Side-chain replacements in a minibinder designed against TsaE

The target was the tRNA threonylcarbamoyladenosine biosynthesis protein TsaE from Muribaculaceae: MNISISNIEDLPRAAAEFVAAMGDNRHFAFHAPMGAGKTTFISALCAALGSEDEASSPTFSIVNEYAVAPDAVAPGGSDKIYHFDFYRVETVEELLDMGLDDYWDSGSVCLMEWPENALGFLPDDTVDVRIEVLPDDSRMLTV

The starting design was a 63-residue minibinder: SLEEKLRKRYERYIGQVEFIIDKYEKMGEKGTIEGLMRELLLTYLYFLRSVRKIIEADKEANQ

Predicted starting complex, target first:
Amino acid sequence: MNISISNIEDLPRAAAEFVAAMGDNRHFAFHAPMGAGKTTFISALCAALGSEDEASSPTFSIVNEYAVAPDAVAPGGSDKIYHFDFYRVETVEELLDMGLDDYWDSGSVCLMEWPENALGFLPDDTVDVRIEVLPDDSRMLTV
Amino acid sequence: SLEEKLRKRYERYIGQVEFIIDKYEKMGEKGTIEGLMRELLLTYLYFLRSVRKIIEADKEANQ
């Protein structure tokens, strides 16, 4: 599945398309070069999921928690979104100390930047999302 | 089911061990045997703790 993003104003439409296609998937690893718009798309995605929190990369905290508004919680859904950034992770001990299984087993949407630093620690059902910057400076999400 | 939860955790542990081994292979001379053993032993300890939690949670759900 491919989702095009023409410009920053197209983000809400692209995020809505992503949400419509999620199905039962809750764990998403975002693969993209620095500056490709991972965090910007994640912010739009959180808004489409019903969060009023503004997303920013938790590069130093590794994980941020965003609240989903009570009236936006989907049937069978969670009231939390977890946003991870593994960019600065260097040791397995750091990952072990986070208690990642609690996040994976929470039922909440988990959105992960820089998944390559934590590959062995991601849930088996992780969906890989690739963001490509095209020659016309638009983006293509491949799921 | 308890069996499904344990199987998922066991498969995740295998992936963690494979990741650690690959990491240390790529480090070359910087990847010490002591560091490798430390990370593998910590990973195994956390795995055992996770299995215990799964078993205890299942017991509480079935009381």
């Amino acid at each position: 599945m491919n989702i095009s993003i023409s410009n920053i104003e197209d983000l809400p439409r692209a995020a809505a398309e992503f949400v419509a296609a999620m199905g039962d998937n809750r764990h998403f690893a975002f693969h993209a070069p620095m500056g490709a718009g991972k965090t910007t798309f994640i912010s739009a995605l959180c808004a489409a999921l019903g969060s009023e929190d503004e997303a920013s990369s938790p590069t130093f905290s590794i994980v941020n928690e965003y609240a989903v508004a009570p009236d936006a919680v989907a049937p069978g859904g969670s009231d939390k979104i977890y946003h991870f950034d593994f960019y600065r992770v260097e040791t397995v001990e750091e990952l072990l100390d986070m208690g990642l299984d609690d996040y994976w087993d929470s039922g909440s949407v988990c959105l992960m930047e820089w998944p390559e630093n934590a590959l062995g620690f991601l849930p088996d059902d992780t969906v890989d999302v690739r963001i490509e910057v095209l020659p016309d400076d638009s983006r293509m999400l491949t799921v | 089911s308890l069996e499904e939860k344990l199987r998922k955790r066991y498969e995740r542990y295998i992936g963690q061990v494979e990741f650690i081994i690959d990491k240390y292979e790529k480090m070359g001379e910087k990847g010490t045997i002591e560091g490798l053993m430390r990370e593998l032993l910590l990973t195994y300890l956390y795995f055992l703790r996770s299995v215990r939690k799964i078993i205890e949670a299942d017991k509480e759900a079935n009381q």

The site combined exposed nonpolar side chains with acidic ones. On binder helix 1, R9 and R12 formed salt bridges with target D101, Q16 and F19 lay against the target's N117–F121 stretch, and I20 met target V92. On helix 2, R38, E39, L42 and Y46 faced the target helix bearing V92, E93, L96 and D97. All structures and binding outcomes described here were predicted computationally, and none was measured.

The first candidate carried E39→F, removing a binder glutamate that rested against target V92 and hydrogen-bonded to its backbone. It ranked lower than the starting design and could not be placed reliably on the target. The likely cost was the hydrogen bond, which a phenyl ring cannot supply.

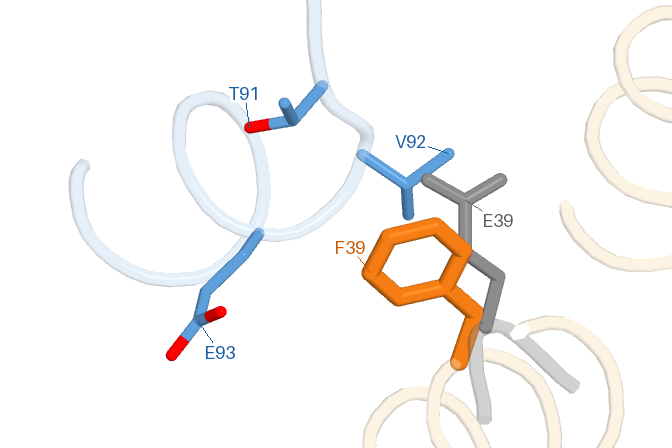
E39→F beside target T91, V92 and E93, with the old side chain in gray, the new one in orange and target residues in blue. In every panel, a dashed line is a polar contact in that particular model; the text counts only contacts that most of the models share.

In F19→H/S50→Q, the outgoing phenylalanine had contacted target N117, L119, G120 and F121, while the helix 2 serine had only grazed target D101. This candidate ranked higher and became the running best, carrying both replacements forward. H19 retained only the N117 contact, and Q50 hydrogen-bonded to D101. Binder R9 now engaged target D124 and the L122 backbone, and binder K53 paired with D101. The binder appeared to have settled into a shifted pose, although neither replacement could be credited alone.

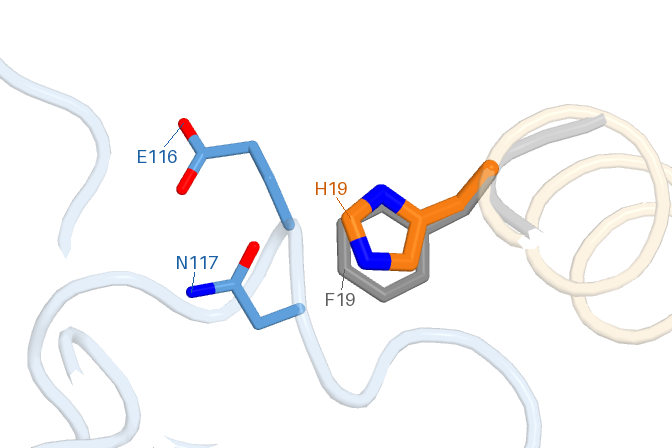
F19→H near target E116 and N117, with the old binder superimposed on the new pose.

K53→R exchanged the helix 2 lysine paired with target D101 for another basic residue. The replacement was predicted to be neutral and was not kept. R53 lay against D101 and formed salt bridges with both it and target D105, suggesting that a further ion pair added little here.

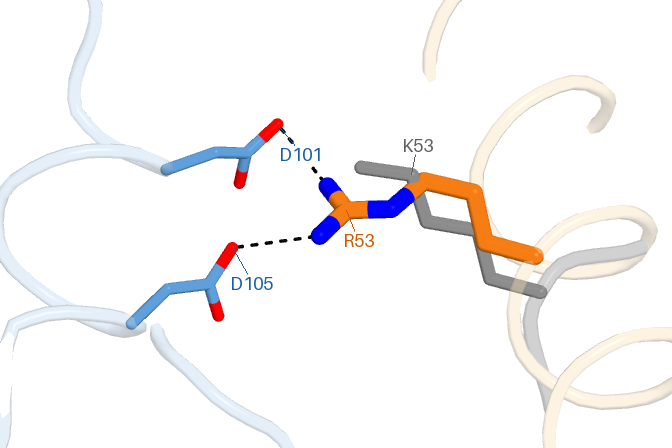
K53→R with target D101 and D105.

R12→Y/K23→F put aromatic rings on helix 1, where R12 had touched target L122 and paired with D128, and K23 had hydrogen-bonded to the target E90 backbone. The candidate ranked far below the running best, with no dependable binding mode. Lost polar contacts or poorly accommodated rings could have been responsible, at either position.

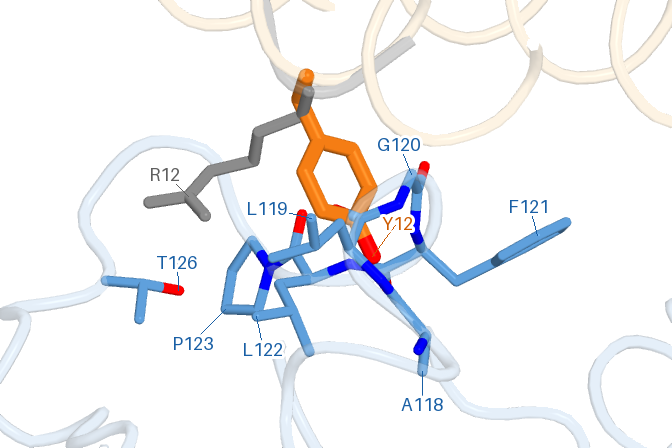
R12→Y, overlaid on the earlier pose, near target A118–P123 and T126.

E39→I placed a branched aliphatic residue where glutamate had contacted target T91 and V92 and bonded to the V92 backbone. The result was a far poorer predicted binder whose placement was uncertain. Together with the phenylalanine result, this implied that nonpolar contact could not substitute for the carboxylate.

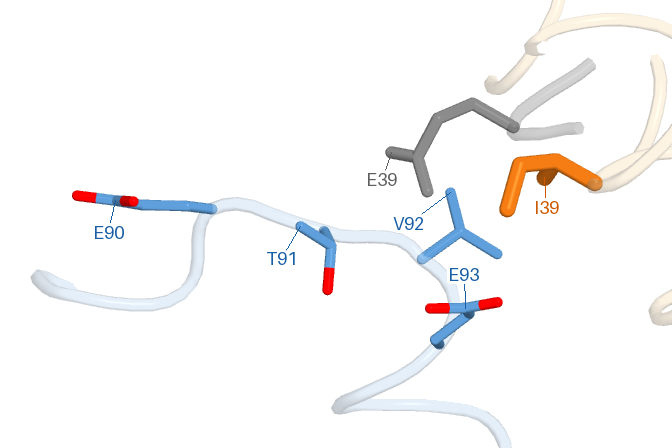
E39→I alongside target E90–E93.

R12→F/T43→W removed the arginine's contacts with target L122 and D128 and enlarged a helix 2 threonine that only skimmed target V92 and F121. The pair was predicted to be strongly deleterious, and no reliable complex emerged. Either ring might have crowded the interface, but their effects were not separated.

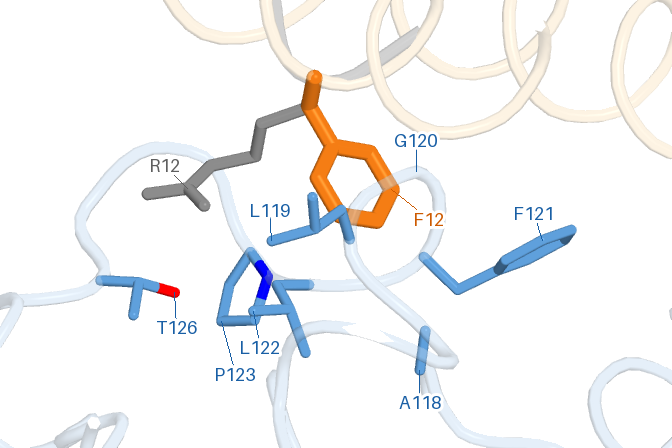
R12→F on the earlier design's pose, with target A118–P123 and T126.

R9→W replaced a helix 1 arginine that hydrogen-bonded to the target backbone at G120 and L122 and formed a salt bridge with D124. This candidate ranked worse. W9 made only glancing contact with those residues, probably because an indole offers neither the charge nor the multiple hydrogen-bond donors of a guanidinium group.

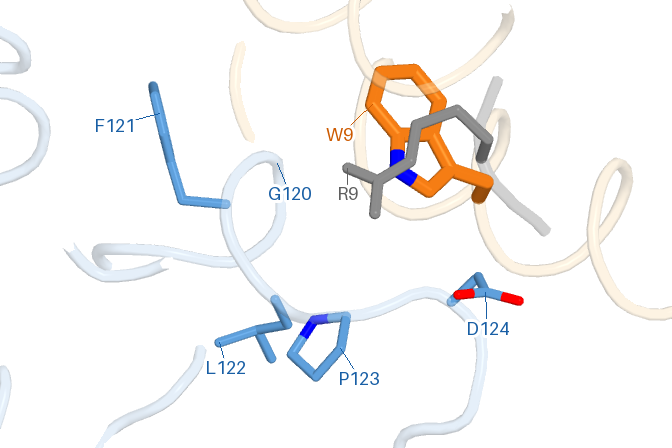
R9→W next to target G120–D124.

Q16→V shortened a helix 1 glutamine that nestled against target A118, G120 and F121 and bonded to the backbone of L119 and G120. The replacement was predicted to be deleterious and left the pose unresolved. Valine presumably lacked both the reach and the amide needed to hold this loop.

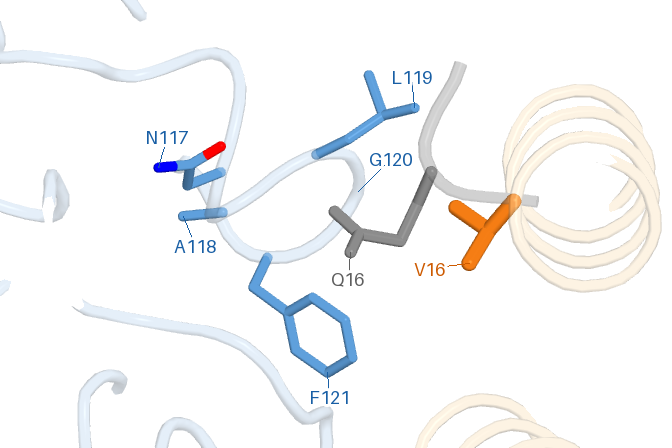
Q16→V facing target N117–F121.

With Q50→I, the binder gave up a glutamine hydrogen-bonded to target D101. It ranked lower than the running best. I50 scarcely reached D101, and binder R12 lost its contact with target L122, although Q16 gained a bond to the target N117 backbone. A nonpolar side chain seemed a poor partner for the aspartate.

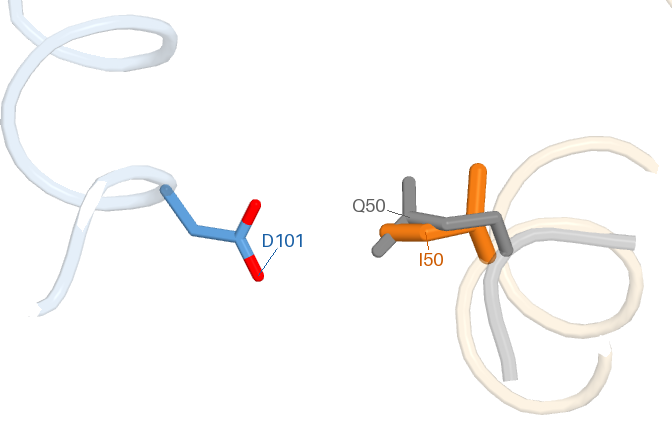
Q50→I opposite target D101.

Y46→E/Q50→S altered two helix 2 residues hydrogen-bonded to target D101, of which the tyrosine also lay against target L96 and F121. The candidate ranked far worse and had no credible docked arrangement. Exchanging a ring for a negative charge beside D101 was a plausible cause, although the shorter side chain at position 50 could have contributed.

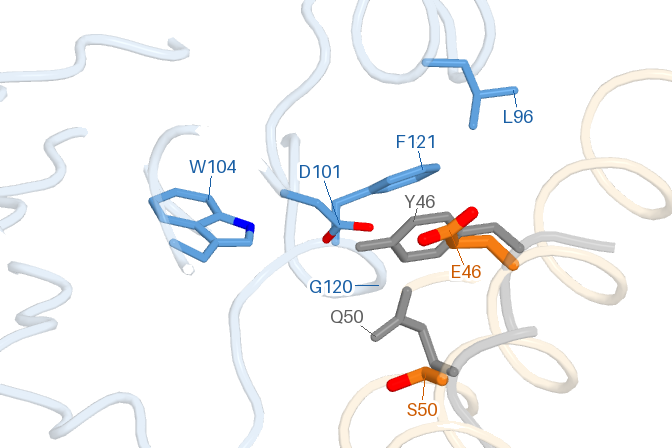
Y46→E/Q50→S with target L96, D101, W104, G120 and F121.

K23→H replaced the lysine bonded to the backbone of target E90. The ranking was essentially unchanged, and the running best stood. H23 only brushed E90, while binder K8 gained a hydrogen bond to the target T126 backbone and R12 a salt bridge with target D124. These gains may have offset the loss, or the E90 bond may have mattered little.

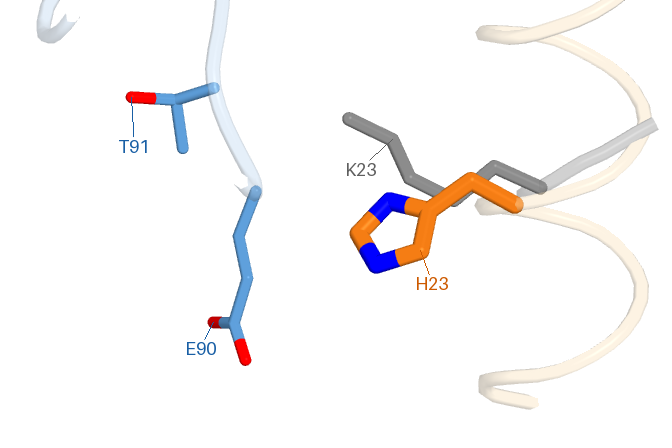
K23→H close to target E90 and T91.

T43→M/Q50→R changed the threonine lying loosely by target V92 and F121 and the glutamine bonded to target D101. Predicted to be neutral, the pair was not adopted. M43 contacted target G120 and F121, and R50 formed salt bridges with target D101 and D124. Binder Q16 also bonded to the target N117 backbone, and I20 met target V92. The added contacts did not explain the unchanged ranking.

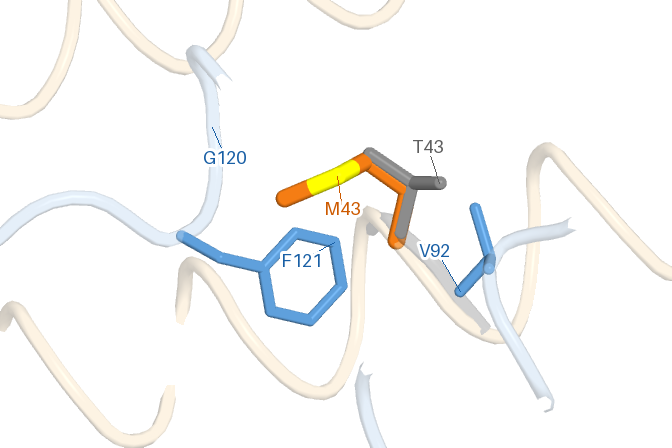
T43→M among target V92, G120 and F121.

L42→K/Y46→S affected a leucine seated against target V92 and L96 and the tyrosine contacting target L96, D101 and F121. This was a much poorer predicted binder, with no trustworthy pose. The two polar replacements probably stripped helix 2 of the surface that covered the target's hydrophobic patch, though their separate shares were unknown.

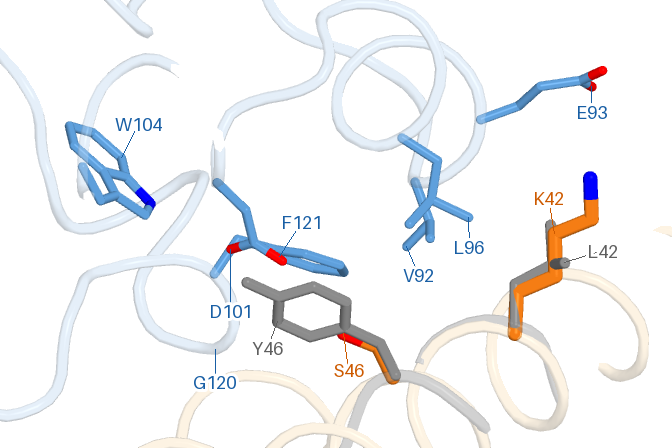
L42→K/Y46→S superimposed on the earlier pose, near target V92, L96, D101 and F121.

R12→Y was also examined alone, removing the arginine that met target L122 and D128. It ranked far lower, and the binder could not be positioned with confidence. Tyrosine was therefore sufficient for a large decline without K23→F, though this did not distinguish an ill-fitting ring from a missed salt bridge.

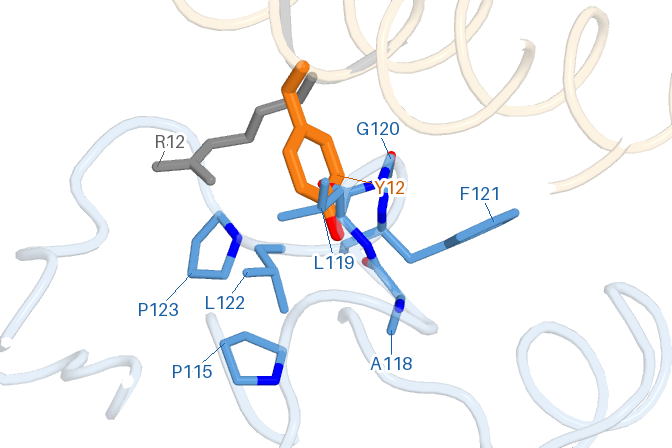
R12→Y laid over the earlier pose, beside target P115 and A118–P123.

I20→V trimmed a helix 1 isoleucine that was in marginal contact with target V92. The candidate ranked about level with the running best and was not retained. V20 was similarly peripheral, so the missing methyl group had probably contributed little.

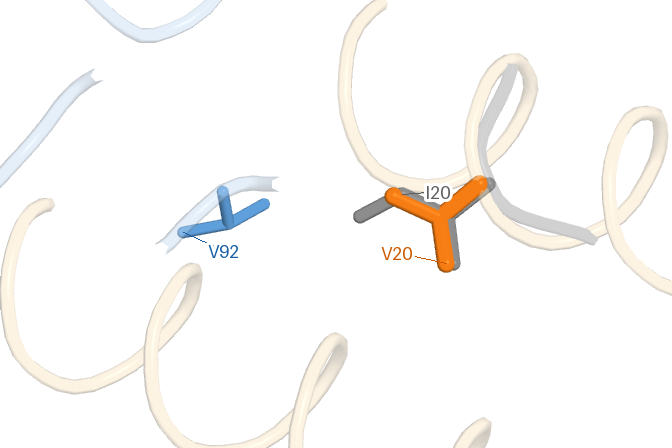
I20→V and target V92.

R12→A cut the arginine contacting target L122 and D128 back to a methyl group. The replacement was predicted to be beneficial and entered the running best. A12 only lightly touched target L119 and G120, so new contacts did not account for the gain. The arginine's salt bridge was evidently dispensable, which pointed to ring shape or bulk as the likelier problem with tyrosine.

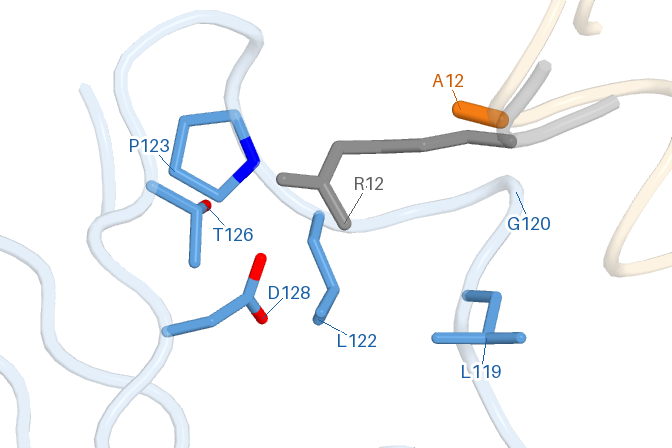
R12→A near target L119, G120, L122 and D128.

A12→L extended the alanine that had just reached target L119 and G120. This candidate ranked far higher and became the running best. L12 fitted against target L119 and L122, and its backbone hydrogen-bonded to that of G120. Binder K8 gained contact with target T126 and a salt bridge with D128, and T43 met target F121, while R9 lost its close packing against target D124 but kept the salt bridge. Leucine appeared to fill a nonpolar niche that alanine left open and that suited neither a charged group nor a rigid ring.

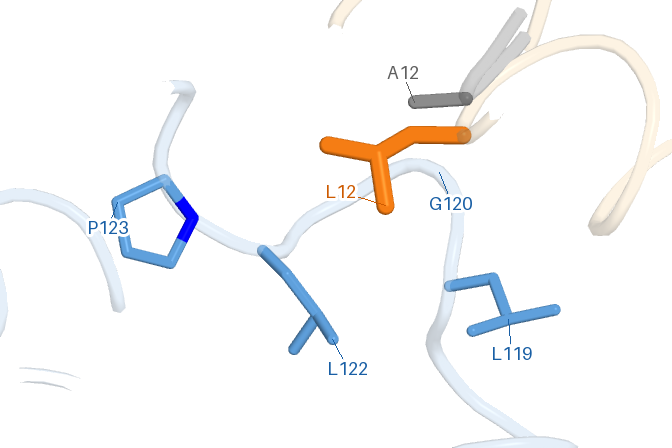
A12→L with target L119, G120, L122 and P123.

L12→M/R38→Y replaced that leucine, in contact with target L119, G120 and L122, and a helix 2 arginine paired with target E93. The combination ranked worse. M12 kept the G120 bond and the L122 contact but not the L119 contact, and Y38 hardly reached E93. Binder K8 no longer lay against target D124 and T126, although Q16 gained a bond to the target N117 backbone and I20 met target V92. A looser fit at position 12, the lost salt bridge, or both could have caused the decline.

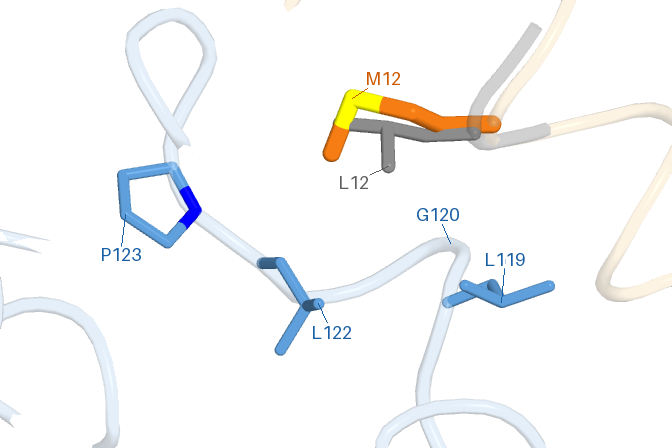
L12→M beside target L119, G120, L122 and P123.

The best design overall carried R12→L/F19→H/S50→Q, ranked far above the starting design and had a confidently predicted interface. Its sequence was: SLEEKLRKRYELYIGQVEHIIDKYEKMGEKGTIEGLMRELLLTYLYFLRQVRKIIEADKEANQ

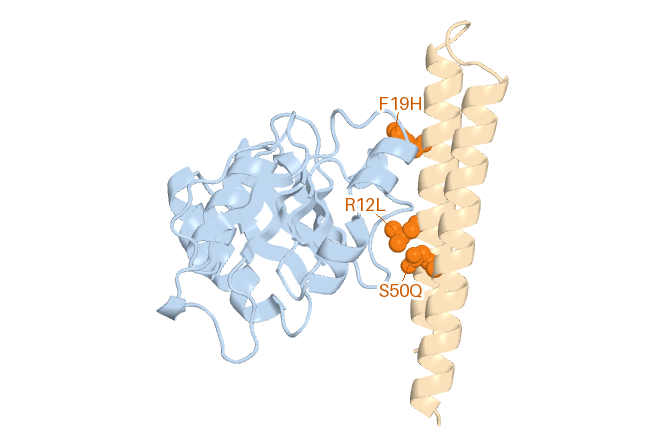
The final complex, with the target in pale blue, the binder in pale orange and side chains that differ from the start as orange spheres.

Overall, the predictions favored a binder whose first helix held the target's L119–D124 loop through both nonpolar fit and backbone hydrogen bonds. Leucine was the best residue tried at binder position 12, supported by arginine at 9 and glutamine at 16, with K8 reaching target D128. On helix 2, they favored glutamate at 39 for the target V92 backbone and, judging from paired replacements, a nonpolar L42 and an aromatic Y46 over target V92, L96 and F121. Basic residues at 38 and 53 complemented target E93 and D101. H19 and Q50 were beneficial as a pair, and glutamine outranked isoleucine at 50, although Q50 was not among the final contacts.

The predictions disfavored aromatic rings at binder position 12, tryptophan at 9, valine at 16, nonpolar residues at 39, and the combinations that removed Y46. The replacements tried at 20, 23 and 53 made little difference, and extra salt bridges did not by themselves assure a better predicted binder.